Antibody variants against the biofilm growth-associated repressor

The target is the biofilm growth-associated repressor, with this sequence: MVNEMRDDTRPHMTREDMEKRANEVANLLKTLSHPVRLMLVCTLVEGEFSVGELEQQIGIGQPTLSQQLGVLRESGIVETRRNIKQIFYRLTEAKAAQLVNALYTIFCAQEKQA

The starting antibody Fv has these heavy and light chains: VH: QVQLQQSGPRLVRPSQTLSLTCAISGDSVDNALSFWSWIRQSPSRGLEWLGRTFYFRGWKNDYAVSVKSRITVNPDTSRNQFTLQLNSVTPEDTALYYCARSRIIEGPGTFDYWGQGTLVTVSS VL: QSALTQPASVSGSPGQSITISCTGTSSDVGDYRPVSWYQQHPDKAPKVLLYDDSKRASGVSSRFSGSKSGNTASLTISGLQAEDQADYHCSSYTKDMVAVFGGGTKLTVL

Computed backbone of the complex, before any changes:
Amino acid sequence: MVNEMRDDTRPHMTREDMEKRANEVANLLKTLSHPVRLMLVCTLVEGEFSVGELEQQIGIGQPTLSQQLGVLRESGIVETRRNIKQIFYRLTEAKAAQLVNALYTIFCAQEKQA
Amino acid sequence: QVQLQQSGPRLVRPSQTLSLTCAISGDSVDNALSFWSWIRQSPSRGLEWLGRTFYFRGWKNDYAVSVKSRITVNPDTSRNQFTLQLNSVTPEDTALYYCARSRIIEGPGTFDYWGQGTLVTVSS
Amino acid sequence: QSALTQPASVSGSPGQSITISCTGTSSDVGDYRPVSWYQQHPDKAPKVLLYDDSKRASGVSSRFSGSKSGNTASLTISGLQAEDQADYHCSSYTKDMVAVFGGGTKLTVL
Repeated sequence: MVNEMRDDTRPHMTREDMEKRANEVANLLKTLSHPVRLMLVCTLVEGEFSVGELEQQIGIGQPTLSQQLGVLRESGIVETRRNIKQIFYRLTEAKAAQLVNALYTIFCAQEKQA
Repeated sequence: QVQLQQSGPRLVRPSQTLSLTCAISGDSVDNALSFWSWIRQSPSRGLEWLGRTFYFRGWKNDYAVSVKSRITVNPDTSRNQFTLQLNSVTPEDTALYYCARSRIIEGPGTFDYWGQGTLVTVSS
Repeated sequence: QSALTQPASVSGSPGQSITISCTGTSSDVGDYRPVSWYQQHPDKAPKVLLYDDSKRASGVSSRFSGSKSGNTASLTISGLQAEDQADYHCSSYTKDMVAVFGGGTKLTVL
């Protein structure tokens, strides 16, 4: 009963592959488990933003904004560029955008009407 | 391998609507990682980005200021394509039109795949 | 009118290195937005060479390299070859435009 898959035409992941994948997913979910970080990912999908632009877009002030951006940066979800005036953030992890989009689909039905 | 195949009329009369279609293979028009743009090229203006459509928490559009009042870019998920409509054209809209893809990782303004190009002439 | 300034033409001999510049202004590209570079042969669509100032697209020769200092980005082609003869475009973006292109540079290989 444990190994009874009805559709044998589908690829089967090894136990090691499944465990590795589960760890990747768990780490990503952990990093995204904050409302501000979810809003930041949603905004950063559209492009690169300075800290001031992000503050205006999502309405979250300092120091919270910088703290949450720091978590995303340390986890490899975003990266920074600097000039002498400003720090800019952009997404570098596509799976974060995909996950947020999937969650939005689950919570807000009929997202793919075109 | 991503391929973008363009189709549409090559001659359009002034004041009418220019309509082009870009069919996608190797990717999906509703892929949340991808942005779908129209870009045109003319000797006088060079390459000019016109607008895009993309899916992320719903369908979204961005249009260049210069054409915003006249342009529409629409996805068609059932045919896996997207279209350009440019209303009220003038001879200044004569150009070589391209569709192009960009992705989140390379940046929304970095176009990694392009259609073959369609030369559209606006003339009476 | 382009917000990015490129020389109209450059030339070089086979085996040499050449550099093509792309200069924005402090009010547009001068917010240090990422620069991309495209190669366009006659009657062909542009092909991306570099993105994010210096990262090579998949399959692009290491002979192509990029840099940026201040408001000026540079594309360098080392070991120039006959097939490098083409038009080269830079692009960047502003907060109001997804893409802004330079006027293009025609490279002639002598």

Every structure and effect here is computed rather than measured, and comes from comparing predicted interfaces.

We begin with heavy Ala32→Lys in CDR-H1, numbering each chain sequentially. The alanine rests against Asn101 on a target helix. The variant is predicted to bind worse, so the start remains the parent sequence, the design we build on. The model finds no reliable arrangement for this complex, so we can only suspect that a long, charged side chain fits poorly here.

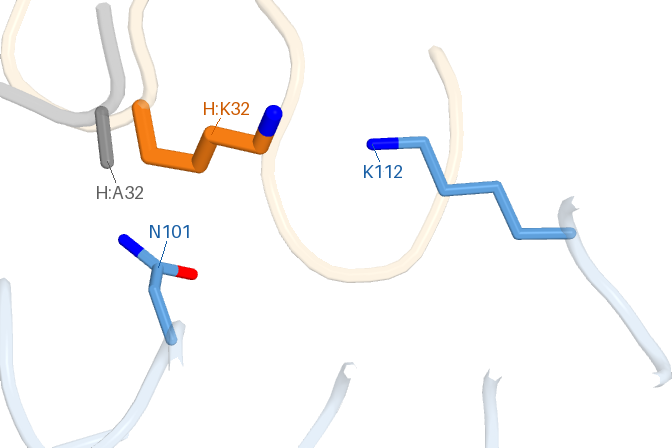
Heavy Ala32→Lys, with the old side chain in gray, the new one in orange, and target Asn101 and Lys112 in blue. The close-ups each come from a single predicted structure, whose polar contacts are dashed; the description keeps to bonds found in a majority of the models.

The next step replaces that same alanine beside target Asn101, this time as heavy Ala32→Val. Computed binding goes up sharply, and the mutation enters the parent sequence. Valine touches target Gln98 as well as Asn101. These lie about a helical turn apart, and a compact, branched side chain probably fills space between them that alanine leaves empty.

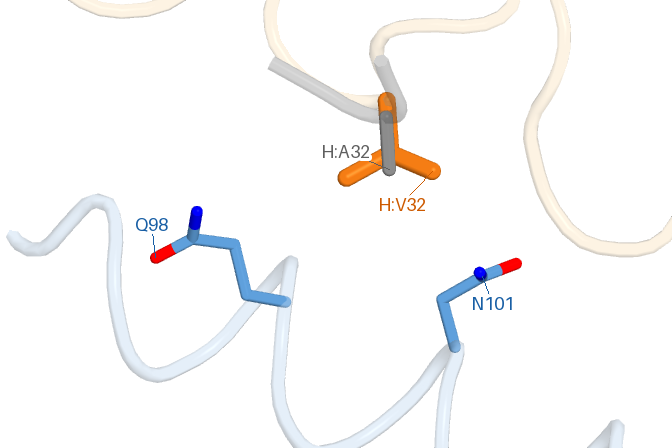
Heavy Ala32→Val with target Gln98 and Asn101.

Now take heavy Arg57→Trp in CDR-H2 together with light Asp31→Tyr in CDR-L1. The arginine lies against target Cys42 and Tyr104, its backbone hydrogen-bonded to Asn101, while the aspartate's backbone bonds to target Asn83. The predicted effect is negative, and both are dropped. Tryptophan retains the arginine's contacts and adds target Val100, but tyrosine only grazes target Asn83 and Ile84. Either mutation could be responsible.

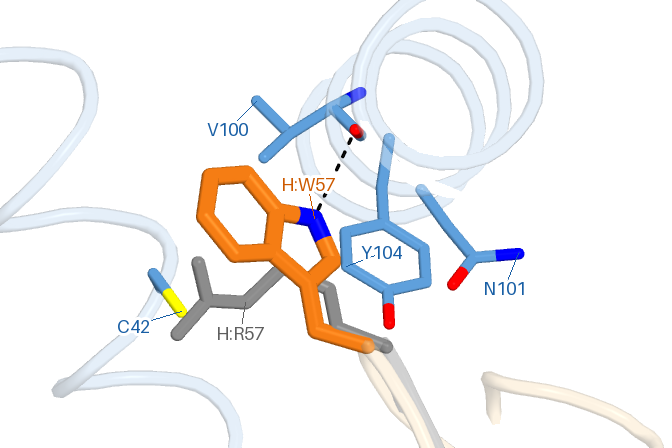
Heavy Arg57→Trp with target Cys42, Val100, Asn101 and Tyr104.

Heavy Tyr55→Gly removes a CDR-H2 ring that leans on target Lys112. Computed binding is essentially unchanged, and the parent sequence stands. Glycine scarcely reaches target Asn101, and other contacts come and go across the heavy chain. The ring seems to contribute little, or else those adjustments make up for it.

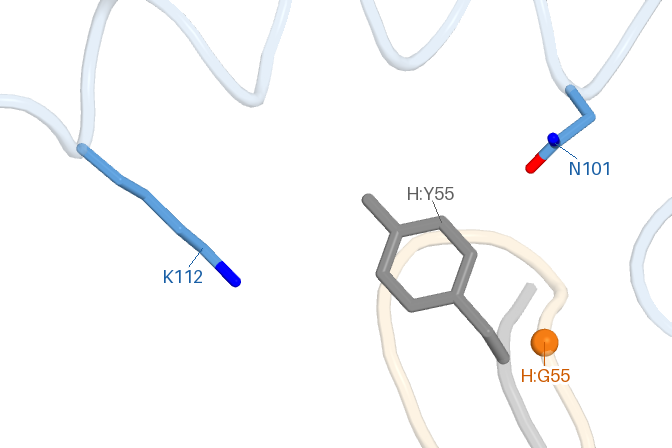
Heavy Tyr55→Gly with target Asn101 and Lys112.

Staying in that loop, we combine heavy Tyr55→Lys and heavy Phe56→Trp. The tyrosine touches target Lys112, and the phenylalanine nestles among target Cys42, Val45, Ala97, Val100 and Asn101. The modelled interface deteriorates, so neither is kept. Lysine finds no lasting partner. Tryptophan occupies the same patch and hydrogen-bonds to the backbone of target Cys42, but heavy Arg57 and Trp59 each lose a hydrogen bond. The larger ring may displace the loop, or the lysine may be repelled by target Lys112.

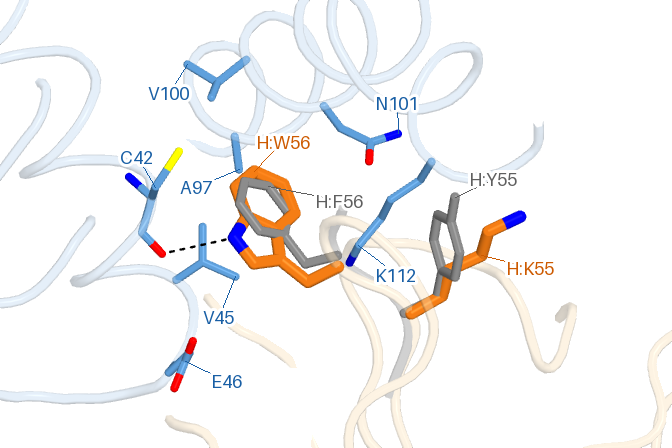
Heavy Tyr55→Lys and Phe56→Trp with target Cys42, Val45, Ala97, Val100, Asn101 and Lys112.

The following step pairs heavy Asp30→Tyr in CDR-H1 with heavy Ile104→Val in CDR-H3. The aspartate forms a salt bridge with target Lys112, and the isoleucine meets target Val45 and Leu91. The predicted effect is neutral, and we keep the parent sequence. Tyrosine makes no stable contact, while valine still reaches both hydrophobic partners. The salt bridge looks dispensable, although opposing effects could be cancelling.

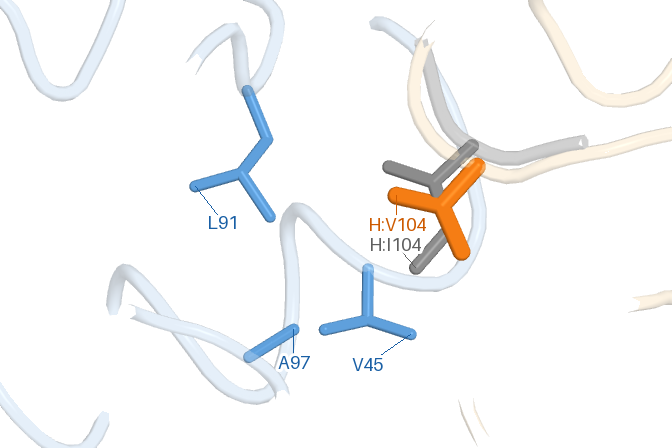
Heavy Ile104→Val with target Val45, Leu91 and Ala97.

Over in CDR-L1, light Pro34→Phe replaces a residue that sits against target Glu48 and Arg81. This variant is predicted to bind about as well as the parent sequence and is set aside. The ring additionally reaches target Asn83 and Phe88, but light Tyr32 lets go of that asparagine and heavy Ile105 of target Ala94. Gains and losses plausibly balance.

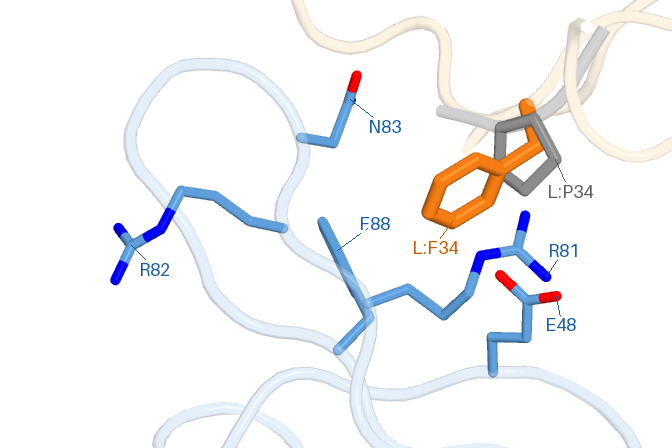
Light Pro34→Phe with target Glu48, Arg81, Asn83 and Phe88.

Nearby, light Tyr32→Thr shrinks a side chain in contact with target Asn83. Computed binding holds steady, and the parent sequence stays. Threonine touches the same asparagine, which suggests that this contact needs no aromatic ring.

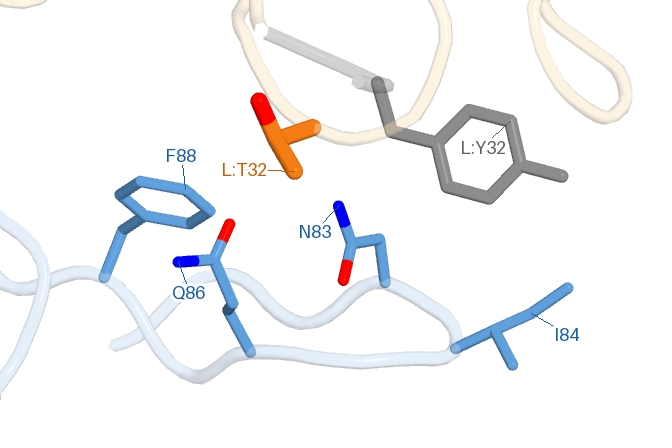
Light Tyr32→Thr with target Asn83, Ile84, Gln86 and Phe88.

What about heavy Phe35→Arg in CDR-H1, where the phenylalanine just brushes target Val45? The modelled interface improves, and arginine joins the parent sequence. It hydrogen-bonds to the backbone of target Val45, while heavy Arg57 gains a salt bridge with target Glu46, though a few other contacts lapse. A flexible, positive hydrogen-bond donor probably suits this acidic neighborhood better than a loosely engaged ring.

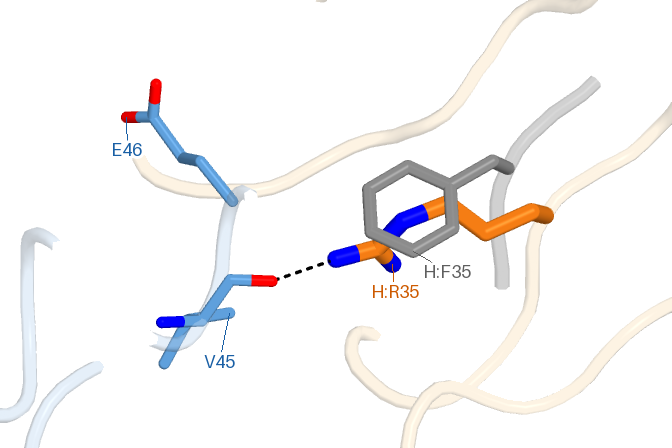
Heavy Phe35→Arg with target Val45 and Glu46.

With heavy Val32→Ser, we return to the side chain spanning target Gln98 and Asn101. Computed binding goes down steeply, so valine stays. Serine touches only the asparagine, as alanine did, and heavy Phe56 loses contact with target Val100. Taken with the lysine result, this suggests a position that wants modest nonpolar bulk.

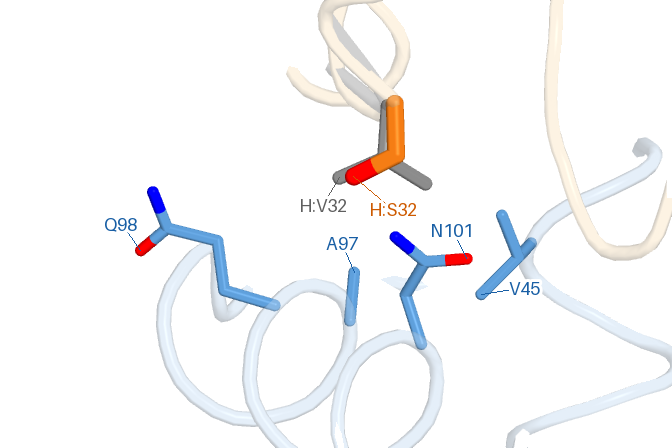
Heavy Val32→Ser with target Val45, Ala97, Gln98 and Asn101.

Next door, heavy Leu33→Tyr changes a residue lying along target Ala94 and Gln98. The variant is predicted to bind worse, and leucine is retained. Tyrosine keeps both partners, but among the shifts elsewhere, heavy Ile105 loses target Glu93 and Ala94. The larger ring may be crowding CDR-H3 away from the start of that helix.

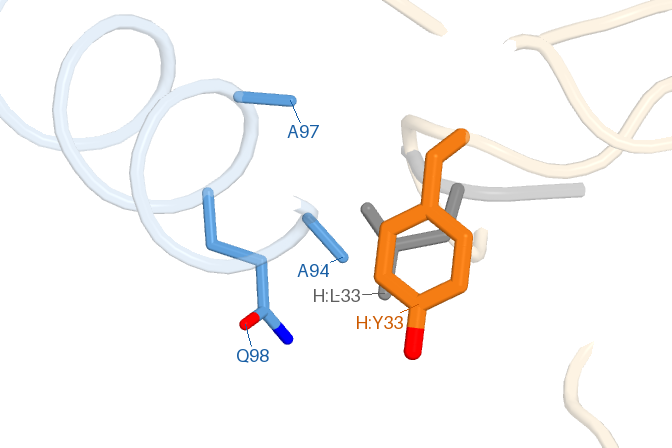
Heavy Leu33→Tyr with target Ala94, Ala97 and Gln98.

The next step makes light Arg33→Lys in CDR-L1 and light Tyr93→Arg in CDR-L3. The original arginine lies against the similarly charged target Arg81, and the tyrosine hydrogen-bonds to target Glu48. The modelled interface is about as good as before, and neither is adopted. Lysine hardly meets target Arg81, while the new arginine forms a salt bridge with target Glu48. One polar interaction may simply substitute for another.

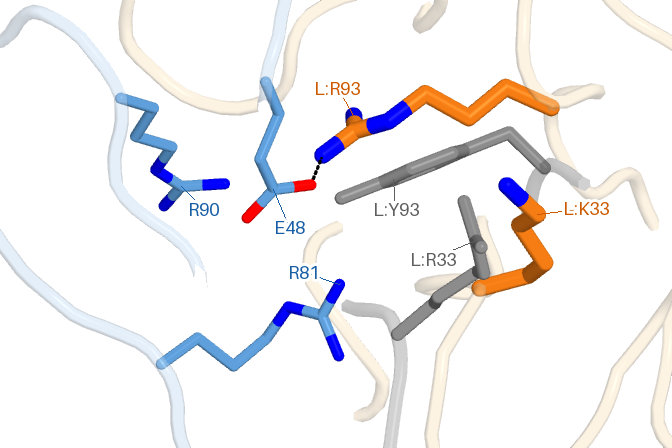
Light Arg33→Lys and Tyr93→Arg with target Glu48, Arg81 and Arg90.

Now consider heavy Arg57→Leu on its own. At this point the arginine contacts target Cys42 and Tyr104 and pairs with Glu46. The predicted effect is negative, so arginine remains. Leucine keeps the first two partners and adds target Val100 and Asn101, but the salt bridge goes, as do the hydrogen bonds of light Asp31. The position may prefer a long, charged side chain to a hydrophobic one, which would also fit the earlier tryptophan variant.

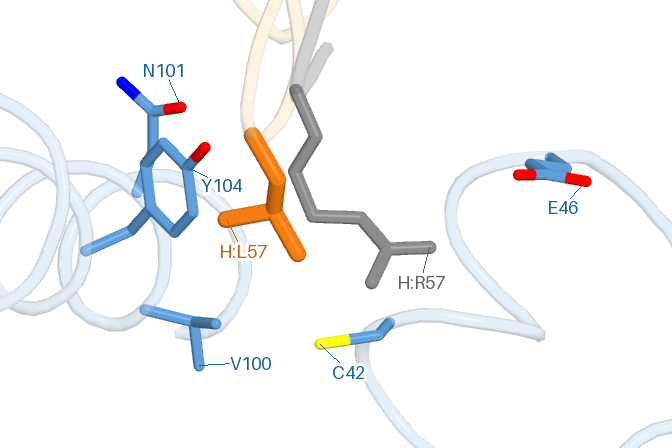
Heavy Arg57→Leu with target Cys42, Glu46, Val100, Asn101 and Tyr104.

Heavy Leu33→Asn revisits the leucine beside target Ala94 and Gln98. Computed binding hardly moves, and the parent sequence is unchanged. Asparagine holds only the glutamine, and the antibody settles differently, giving up salt bridges to target Glu46 while light Arg33 pairs with target Glu53. This position seems to tolerate a small polar residue better than a large ring, though the movement complicates the comparison.

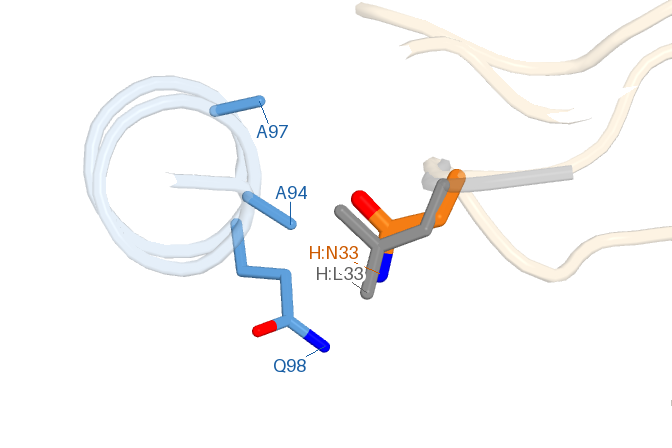
Heavy Leu33→Asn with target Ala94, Ala97 and Gln98.

Heavy Ile104→Val now appears again, with light Asp31→Glu. Here the isoleucine only skims target Val45, Arg90, Leu91 and Ala97, while the aspartate hydrogen-bonds to target Arg81 and Asn83. The predicted effect is positive, and both enter the parent sequence. Valine settles against target Val45, and glutamate makes only glancing contact with the aspartate's partners. Heavy Phe56 gains target Ala97, heavy Ile105 gains target Leu91, and the backbone of heavy Arg57 bonds to target Asn101 again. Closer packing may outweigh the loss of the heavy Arg35 hydrogen bond and the salt bridges to target Glu46, but we cannot credit either mutation alone.

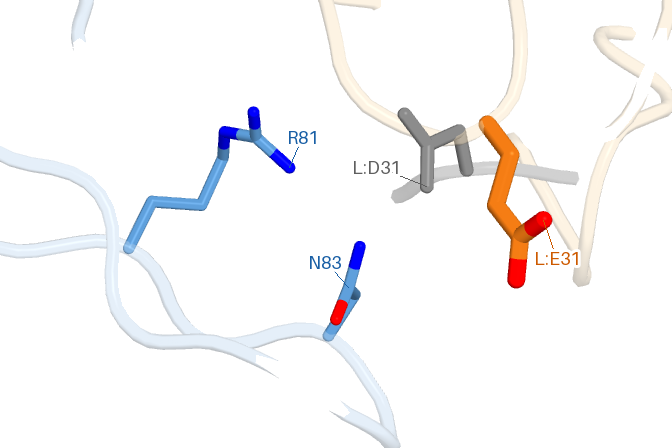
Light Asp31→Glu with target Arg81 and Asn83.

Heavy Val104→Met then lengthens the side chain resting on target Val45. There is no appreciable predicted effect, and valine stays. Methionine extends to target Leu91 and Ala97, while heavy Ile105 loses target Leu91 and Ala94. These CDR-H3 neighbors may be competing for one surface.

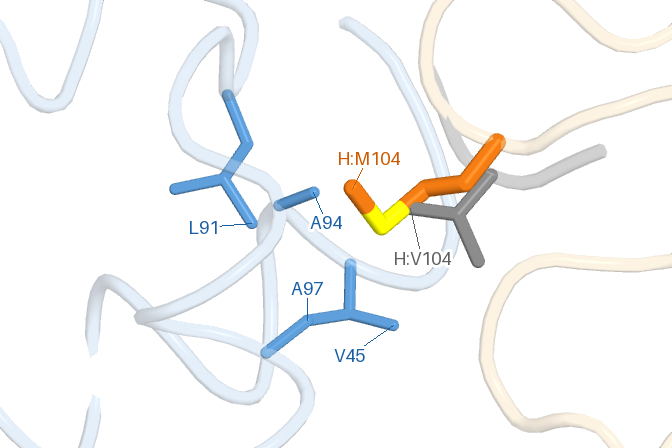
Heavy Val104→Met with target Val45, Leu91, Ala94 and Ala97.

In CDR-L3, light Tyr93→Asp replaces a residue that hydrogen-bonds to the backbone of target Glu48. The modelled interface deteriorates severely, and tyrosine is kept. Aspartate has no consistent partner, and light Met97 loses its hold on target Glu46, Gly47 and Phe49. A short, negative side chain probably cannot reach that backbone and is repelled by the acidic loop, where arginine could pair with it.

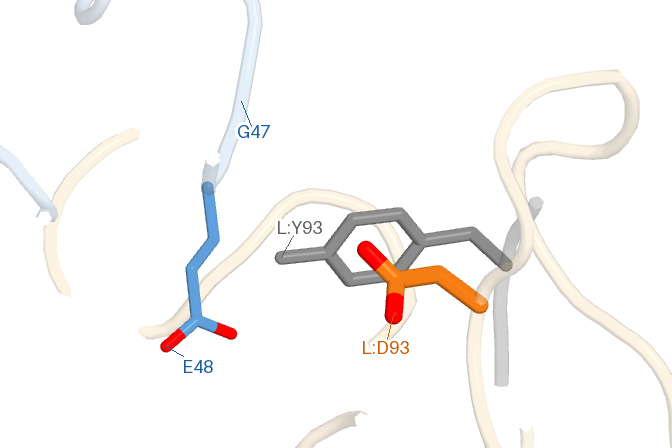
Light Tyr93→Asp with target Gly47 and Glu48.

The best design in this series carries heavy Ala32→Val, Phe35→Arg and Ile104→Val with light Asp31→Glu, and is predicted to bind far better than the start. Its sequence is: VH: QVQLQQSGPRLVRPSQTLSLTCAISGDSVDNVLSRWSWIRQSPSRGLEWLGRTFYFRGWKNDYAVSVKSRITVNPDTSRNQFTLQLNSVTPEDTALYYCARSRVIEGPGTFDYWGQGTLVTVSS VL: QSALTQPASVSGSPGQSITISCTGTSSDVGEYRPVSWYQQHPDKAPKVLLYDDSKRASGVSSRFSGSKSGNTASLTISGLQAEDQADYHCSSYTKDMVAVFGGGTKLTVL

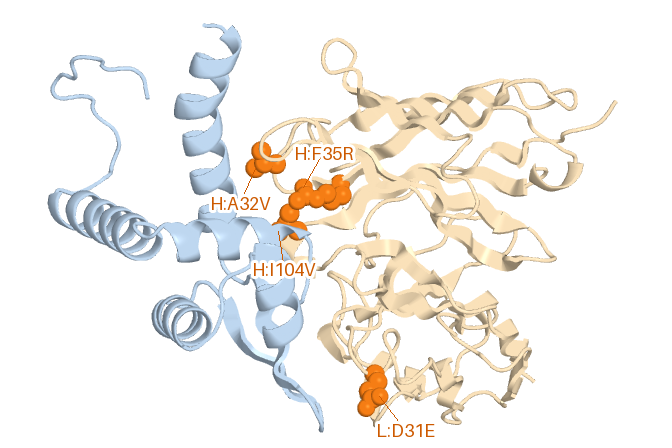
The whole final complex, with the target in pale blue, the antibody in pale orange, and side chains that differ from the start as orange spheres.

So what does this target want? The predictions favor closely fitted nonpolar side chains against its helices. The clearest case is valine at heavy 32, across target Gln98 and Asn101. Heavy Phe56 occupies the patch around target Cys42, Val45 and Val100, with heavy Leu33, Val104 and Ile105 covering the adjoining surface. Arginine is favored at heavy 35 and 57, although the side-chain hydrogen bond and salt bridge they make in some models are absent from the final one, so those contacts cannot be the whole explanation.

On the light chain, the predictions favor a hydrogen-bond donor at position 93 that reaches target Glu48, with light Met97 against the same stretch. They argue against aspartate at light 93, serine or lysine at heavy 32, tyrosine at heavy 33 and leucine at heavy 57. Be wary, too, of enlarging a side chain merely to touch more of the target, because in these models its neighbors often lose contacts in exchange.